# Nanobody side chains at the surface of a peptidase A2 domain

The target is a peptidase A2 domain-containing protein from the Microgenomates group.

Target sequence: MKLKFPYESKPTLNFGNIPTIKLKIEVETPQGFIPLLFLFDTGADVTSLPISSAGKLGINLDKCPKEPMSGYEGGNVEVYLSKLNVKFNKQTFTIPCVFSPNENVPILLGRAGIITRFNIKLDAKNKEITFEEI

Starting nanobody, numbered sequentially along the chain, as is the target: QVQLVESGGGLVQPGGSLRLSCAASRSLENTLSVGWYRQAPGKERESVASHFWLGTTYYADSVKGRFTISRDNAKNTVYLQMNSLKPEDTAVYYCTTFDFVKMEESWGQGTQVTVSS

The two are predicted to dock like this:
């Protein structure tokens, strides 16, 4: 079984349009599953959300362990360790995530819990990403 | 909770090396992070190193370049390689894990590292 998502284009000031992979994935909340828009980032080990999103997801950060995590720029941020229950291709499963104080970045879908479940194809010709269940 | 057993501590001279091991009683397949904390007498426990399962690491500034965290999933074991040890590294070292499915944090009993000058 395969899921396909088209690439999107993101305009830039200096580099023209670049391909962007955004996935609308349902996430469980106390009010049921809601769609969230994730930026798929194979450079990210773990899915990352801003701290401000925890409330609407029904996640109590006071009950989440905090750990320091190194940023790419060499600084350290304290993140909250948590999980999301997601619905992906009619299948519901749990992925790990962190909640980060960095509110200026999109919600990132990382590798953990994802690349072990799917063979992933980046198709330049068809401008799409394909997820195939292993 | 998973049971974590640290080993490899001991007495070492400044400039020496030790390798700490942390054996987990169960598979670490749902473990978001593994880490090492330390506590010197009269001080607060501090994070020394963390390893997120696909390679992202954190190191405290005081140990960067000297310590290396790693894991061996086949052996359910976490390691801390400690090089160029200093008297300031003297502490009880604790292994930690976080299971994201169960939302469960686990801690070992600790192993003493003493760097005598």
């Amino acid at each position: 079984m395969k899921l396909k998502f088209p690439y999107e284009s993101k305009p830039t000031l200096n580099f023209g349009n670049i391909p962007t992979i955004k996935l609308k994935i349902e996430v469980e909340t106390p009010q049921g599953f809601i769609p969230l828009l994730f930026l798929f980032d194979t450079g990210a080990d773990v899915t990352s959300l801003p701290i401000s999103s925890a409330g609407k997801l029904g996640i109590n950060l006071d009950k989440c362990p905090k750990e320091p995590m190194s940023g790419y720029e060499g600084g350290n941020v304290e993140v909250y360790l948590s999980k999301l229950n997601v619905k992906f291709n009619k299948q519901t499963f749990t992925i790990p995530c962190v909640f980060s104080p960095n509110e200026n970045v999109p919600i990132l879908l990382g590798r953990a819990g994802i690349i072990t479940r799917f063979n992933i194809k980046l198709d330049a010709k068809n401008k799409e990403i394909t997820f195939e269940e292993i | 909770q998973v049971q974590l057993v640290e080993s490899g501590g001991g007495l070492v001279q400044p400039g020496g090396s030790l390798r700490l091991s942390c054996a987990a009683s169960r598979s670490l397949e749902n473990t978001l992070s593994v880490g090492w904390y330390r506590q010197a007498p009269g001080k607060e426990r501090e994070s020394v190193a963390s390893h997120f399962w696909l390679g992202t690491t954190y190191y405290a500034d005081s140990v960067k370049g000297r310590f290396t965290i790693s894991r061996d999933n086949a052996k359910n074991t976490v390691y801390l390689q400690m090089n160029s040890l200093k008297p300031e590294d003297t502490a009880v070292y604790y292994c930690t894990t976080f299971d994201f499915v169960k939302m469960e944090e686990s801690w070992g009993q600790g192993t003493q590292v003493t760097v005598s000058s």

All structures and binding effects described here come from computer modelling, and none has been measured.

## Contacts from the three CDRs

The first design carries T56N in CDR2 and underperforms the starting nanobody in silico. The binder's Thr56 lies against the target's Asp45 and hydrogen-bonds to it, with both backbone and side chain involved. Asparagine can also donate hydrogen bonds, but its polar group sits farther from the backbone and it lacks threonine's branched shape. The variant cannot be placed reliably on the target, so a poorer fit to Asp45 is only an inference. The starting sequence remains the running best.

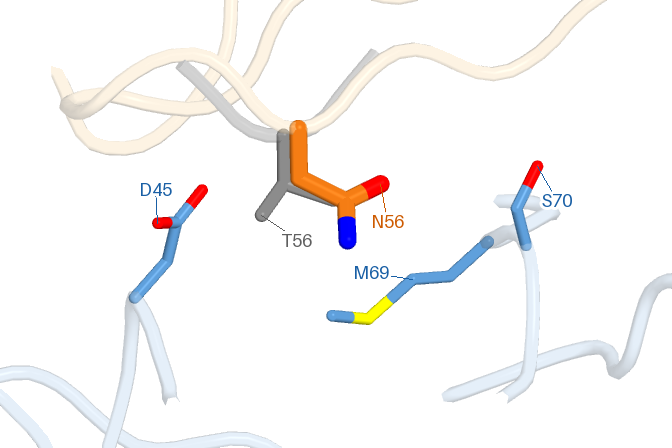
The T56N swap beside the target's Asp45, Met69 and Ser70, with the old side chain in gray, the new one in orange and target residues in blue. Only one of the repeated predictions is pictured each time, with dashes for its possible hydrogen bonds; the text goes by what most predictions agree on, which may be fewer bonds.

With M103I, in CDR3, computed binding goes down sharply. The binder's Met103 rests against the target's Ser82 and Lys83, where a long, flexible side chain can follow the surface of the strand. Isoleucine is also hydrophobic, but it is shorter and branches next to the backbone. The model finds no dependable binding position for this design, which may mean that the site needs methionine's reach and flexibility. Met103 stays.

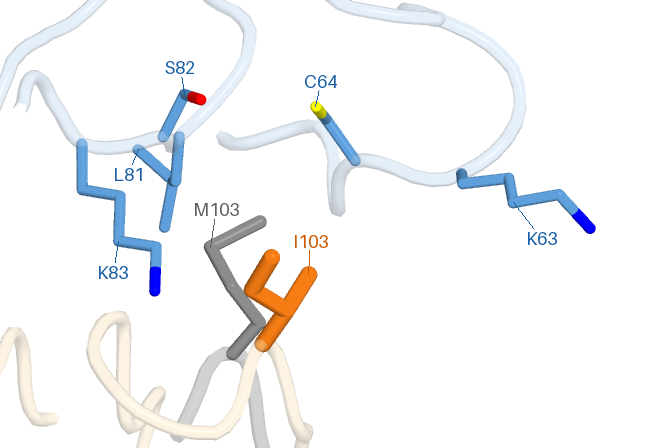
The M103I variant laid onto the earlier design's pose, near the target's Leu81, Ser82 and Lys83.

The CDR2 swap L54E is strongly disfavored by the calculation. In the running best, the binder's Leu54 touches both Asp45 and Arg111 of the target. A glutamate could in principle pair with the arginine, but it also brings a negative charge close to the aspartate. Repulsion from Asp45 is a plausible cause, although the modelled complex is too uncertain to show it. The swap is dropped.

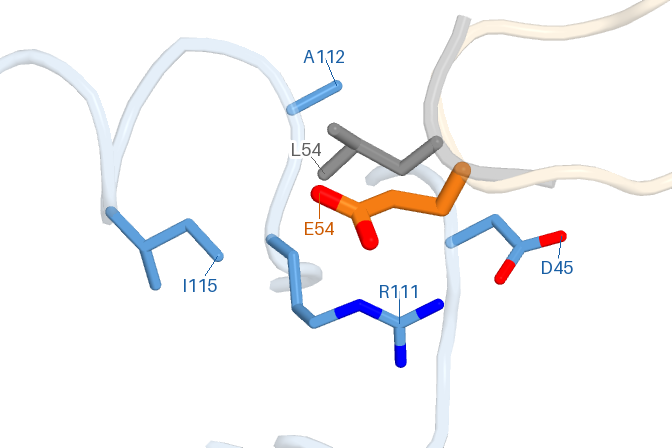
Close-up of L54E with the target's Asp45, Arg111, Ala112 and Ile115.

In CDR1, L32F is predicted to diminish binding greatly. The binder's Leu32 nestles into a hydrophobic patch formed by the target's Val46, Leu81 and Pro96. Phenylalanine suits that chemistry, but its rigid ring is larger and differently shaped. No trustworthy arrangement of the two proteins emerges, and the likeliest reading is that the patch has too little room for the ring. Leucine is retained.

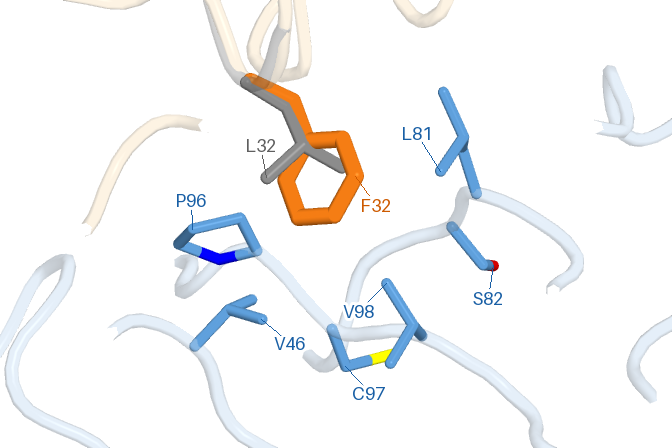
The L32F variant superimposed on the earlier design's pose, with the target's Val46, Leu81 and Pro96.

The design with T96I, at the base of CDR3, is expected to be a much weaker binder. The binder's Thr96 only grazes the target's Glu67, and the variant's placement is uncertain, so the contacts do not explain so large an effect. Exchanging a hydroxyl for extra hydrocarbon might be costly beside a carboxylate, or it might disturb the footing of the loop. The running best is still the starting sequence.

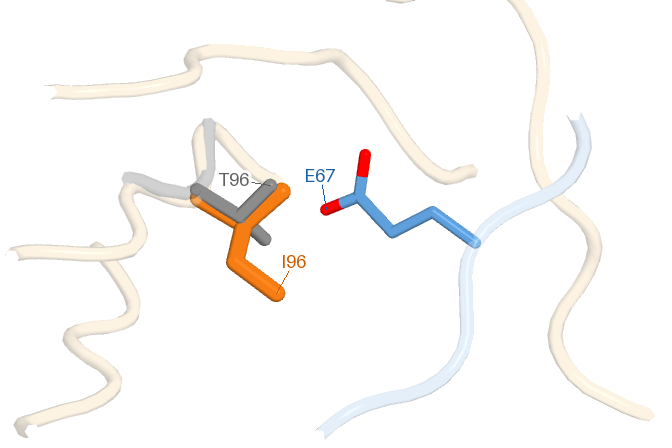
The T96I variant set onto the earlier design's pose, next to the target's Glu67.

## CDR2 and the aromatic side chains

G55R, in CDR2, outperforms the running best in silico by a wide margin. The binder's Gly55 makes a backbone hydrogen bond to the target's Asp45, and Arg55 keeps it. The new side chain forms no salt bridge and even sits near the like charge of the target's Arg111. Elsewhere, the binder's Ser50 loses its hydrogen bond to Glu67, Trp53 leaves Pro96, and Leu54 draws back from Asp45.

These contacts do not account for the gain. Replacing a flexible glycine may favor a better loop conformation, or the positive charge may be drawn toward Asp45 from a distance. This design becomes the running best, and Arg55 is carried forward.

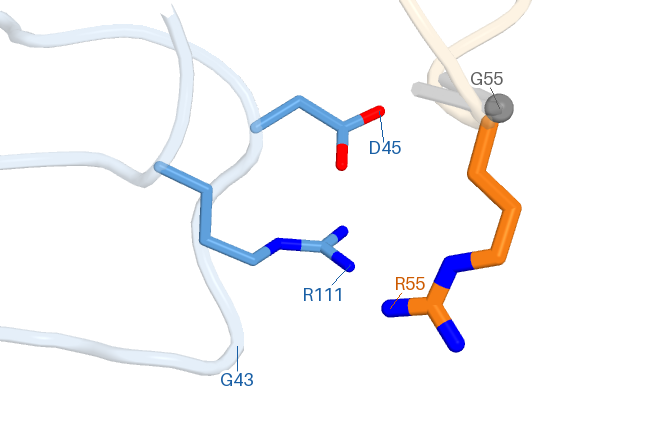
Close-up of G55R with the target's Gly43, Asp45 and Arg111.

Two positions away, W53L leaves computed binding about where it was. The binder's Trp53 now lies against the target's Arg111, Ala112 and Ile115. The smaller leucine keeps Ala112 and trades the other partners for Asp45 and Val46, while the binder's Arg55 also settles against Asp45. The new contacts apparently make up for the old ones, suggesting that this site accepts hydrophobic side chains of quite different sizes. The running best keeps Trp53.

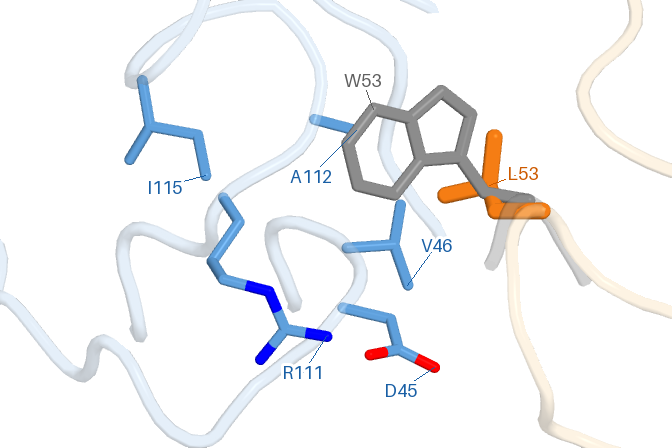
The W53L swap among the target's Asp45, Val46, Arg111, Ala112 and Ile115.

For F100Y, in CDR3, the calculation shows no clear preference. The binder's Phe100 covers Thr94, Ile95 and Pro96 on a target strand, and tyrosine covers the same residues. The shared ring seems to do the work, with the added hydroxyl tolerated but finding no hydrogen-bond partner on the target. Phe100 stays in place.

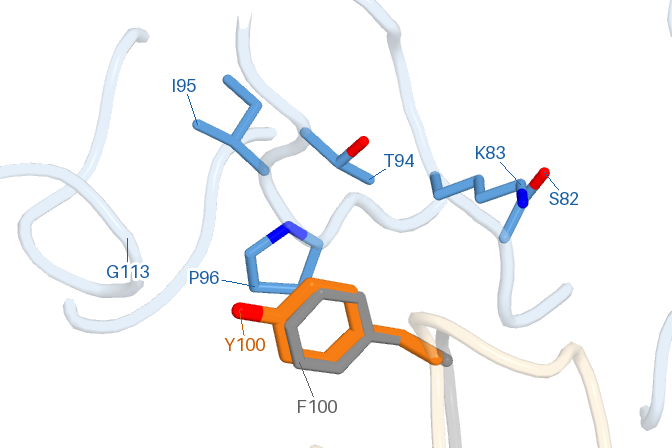
Close-up of F100Y beside the target's Thr94, Ile95 and Pro96.

Computed binding falls steeply with F52G, in CDR2. The binder's Phe52 sits against the target's Pro68, Met69 and Leu81, a largely nonpolar surface well suited to an aromatic ring. Glycine removes the whole side chain and loosens the backbone, and the model can no longer settle on how the nanobody binds. Both lost packing and a more mobile loop could contribute. The swap is not adopted.

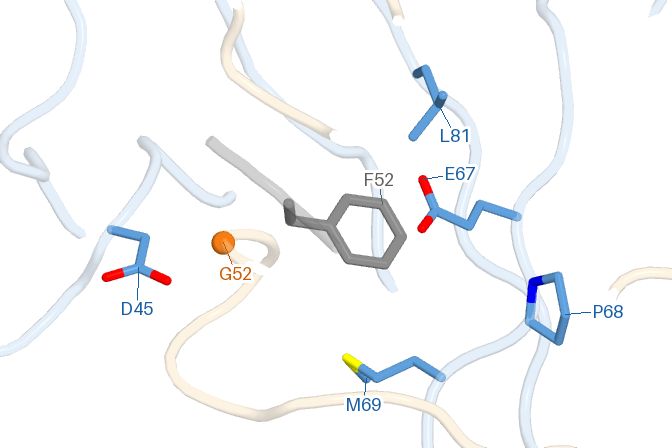
The F52G swap with the target's Glu67, Pro68, Met69 and Leu81.

## The surroundings of the target's Glu67

E105R, in CDR3, is predicted to boost binding. The binder's Glu105 touches the target's Pro65 but holds a negative charge close to the target's Glu67. Arginine gives up the proline contact and forms a salt bridge with Glu67. Turning a repulsion into an attraction is the natural explanation for the gain. This design, with both Arg55 and Arg105, takes over as the running best.

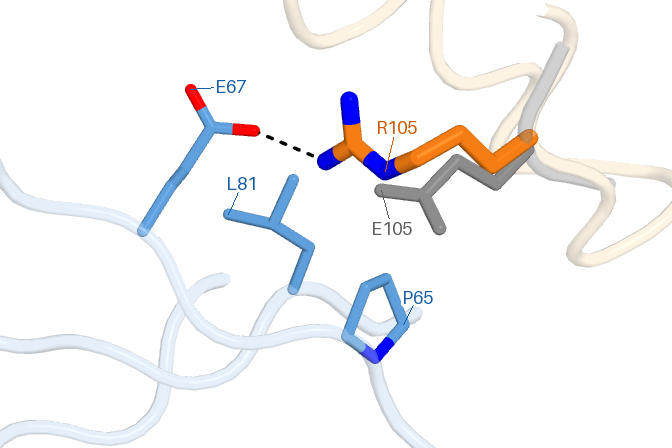
Close-up of E105R with the target's Pro65, Glu67 and Leu81.

Made again on this new background, F52G underperforms heavily in silico. Here the binder's Phe52 rests against the target's Glu67 and Met69, whereas Gly52 keeps no lasting contact with the target. The effect spreads along CDR2, as the binder's Thr56 loses both its hydrogen bonding and its packing with Asp45. This suggests that Phe52 supplies contacts of its own and also holds the loop in position for its neighbors. The phenylalanine is kept.

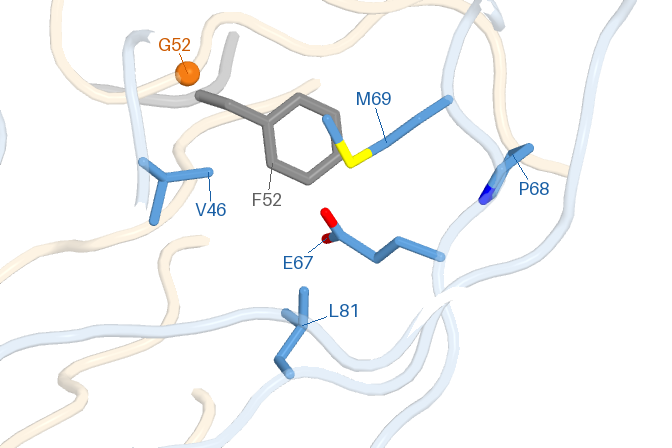
The F52G swap in the design carrying Arg105, with the target's Val46, Glu67, Met69 and Leu81.

The CDR1 swap S33Y is expected to give a binder of about equal strength. The binder's Ser33 hydrogen-bonds to the target's Glu67, and tyrosine preserves that bond while also leaning against the glutamate. The binder's framework residue Tyr37 gains a hydrogen bond and close contact with Glu67 as well. Meanwhile, the binder's Leu32 shifts from Leu81 to Ala112, Phe52 parts from Glu67, and Phe100 loses Thr94. The gains and losses appear to cancel, and the running best retains Ser33.

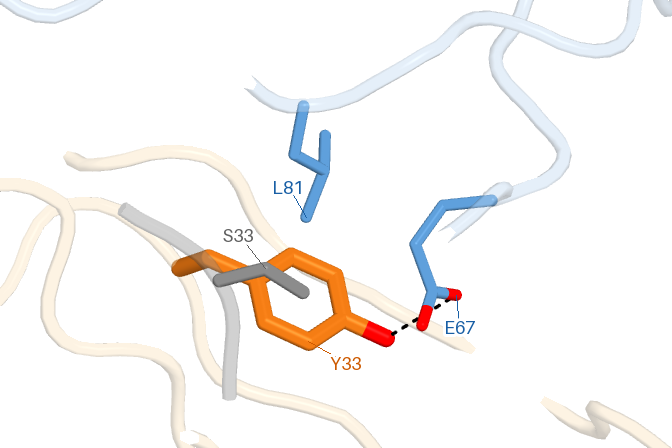
Close-up of S33Y beside the target's Glu67 and Leu81.

The calculation strongly disfavors F98I, in CDR3. The binder's Phe98 lies against the target's Pro65 and Leu81, and isoleucine still reaches both while also touching Glu67. Other CDR3 residues pick up contacts too: Phe100 with the target's Lys83, Met103 with Leu81, and Arg105 with the backbone of Lys66.

On the other loops, however, the binder's Leu32 loses Val46, Ser33 loses its hydrogen bond to Glu67, and Trp53 loses Arg111. The smaller, branched side chain may let the nanobody tilt toward CDR3 at the expense of CDR1 and CDR2. A residue can thus keep its own partners while the interface as a whole is predicted to suffer. Phe98 is retained.

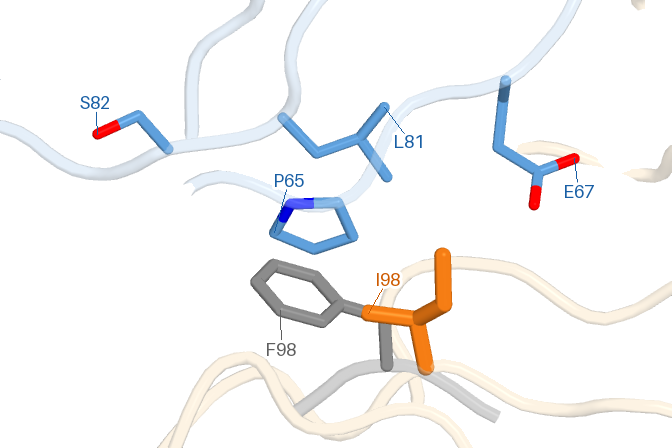
The F98I swap with the target's Pro65, Glu67 and Leu81.

With R105N, computed binding goes down. The binder's Arg105 forms a salt bridge with the target's Glu67, while the shorter, neutral asparagine only touches Pro65, as the original glutamate did. Since asparagine carries no repelling charge and still falls short of arginine, the salt bridge itself probably contributes, beyond any relief from removing the glutamate. Arg105 remains in the running best.

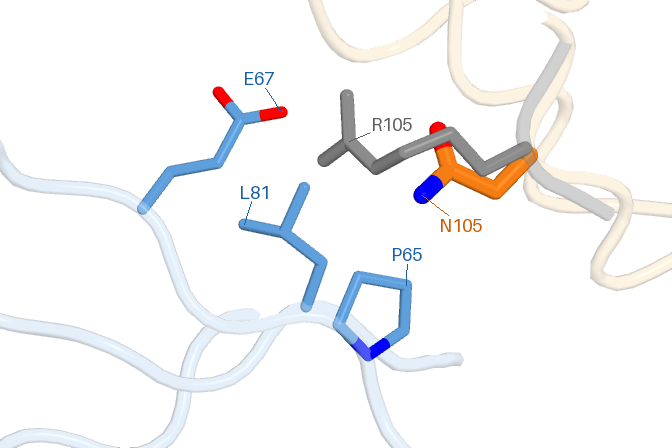
Close-up of R105N with the target's Pro65, Glu67 and Leu81.

## CDR2 beside the target's Asp45

L54V makes no appreciable difference to predicted binding. In the running best, the binder's Leu54 only brushes the target's Asp45, and valine does the same. Side-chain length seems to matter little here. That fits the idea that glutamate was disfavored at this position because of its charge, although the two swaps were made on different backgrounds. Leu54 stays.

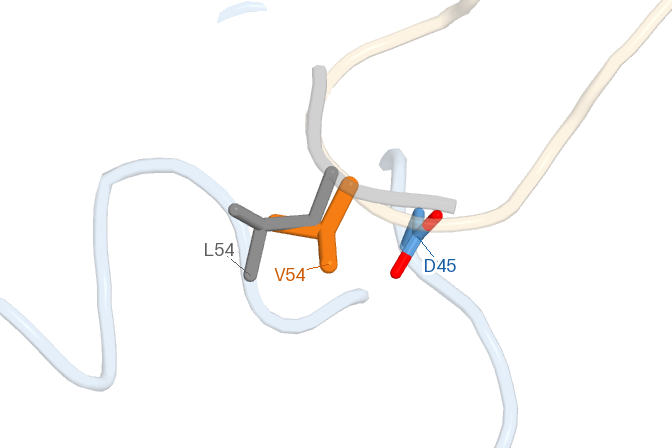
The L54V swap next to the target's Asp45.

## The assembled interface

The best design overall carries G55R and E105R. It is expected to be a much stronger binder than the starting nanobody, though its modelled interface holds only moderate confidence.

Final sequence: QVQLVESGGGLVQPGGSLRLSCAASRSLENTLSVGWYRQAPGKERESVASHFWLRTTYYADSVKGRFTISRDNAKNTVYLQMNSLKPEDTAVYYCTTFDFVKMERSWGQGTQVTVSS

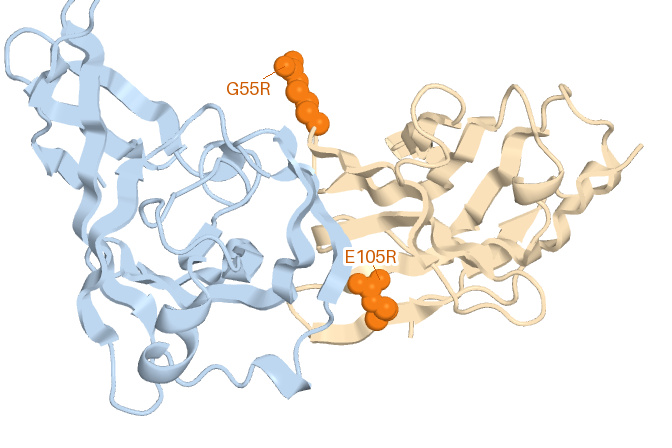
The whole final complex, with the target in pale blue, the binder in pale orange and the side chains that differ from the start as orange spheres.

## What the target wants from a binder

The predictions favor a binder that complements two acidic residues of the target. At Glu67, they favor arginine at binder position 105 over either glutamate or asparagine, along with a hydrogen-bonding side chain at 33, where serine and tyrosine both serve. At Asp45, they favor a CDR2 loop that offers backbone hydrogen bonds, with threonine at 56 and arginine at 55. Arg55 brings the larger of the two predicted gains, although its contacts do not reveal why.

The nonpolar contacts appear to depend on shape. The calculations prefer Leu32 against the target's Val46, Leu81 and Pro96, Phe52 against Met69, Phe98 against Pro65 and Leu81, and Met103 along Ser82 and Lys83. They allow more freedom elsewhere in the binder, accepting tryptophan or leucine at 53, leucine or valine at 54, and phenylalanine or tyrosine at 100.

The predictions argue against negative charge at binder positions 54 and 105, close to the target's acids, and against glycine at 52, phenylalanine at 32 and asparagine at 56. They also disfavor isoleucine at 96, 98 and 103, so a hydrophobic side chain alone is not enough at these CDR3 positions.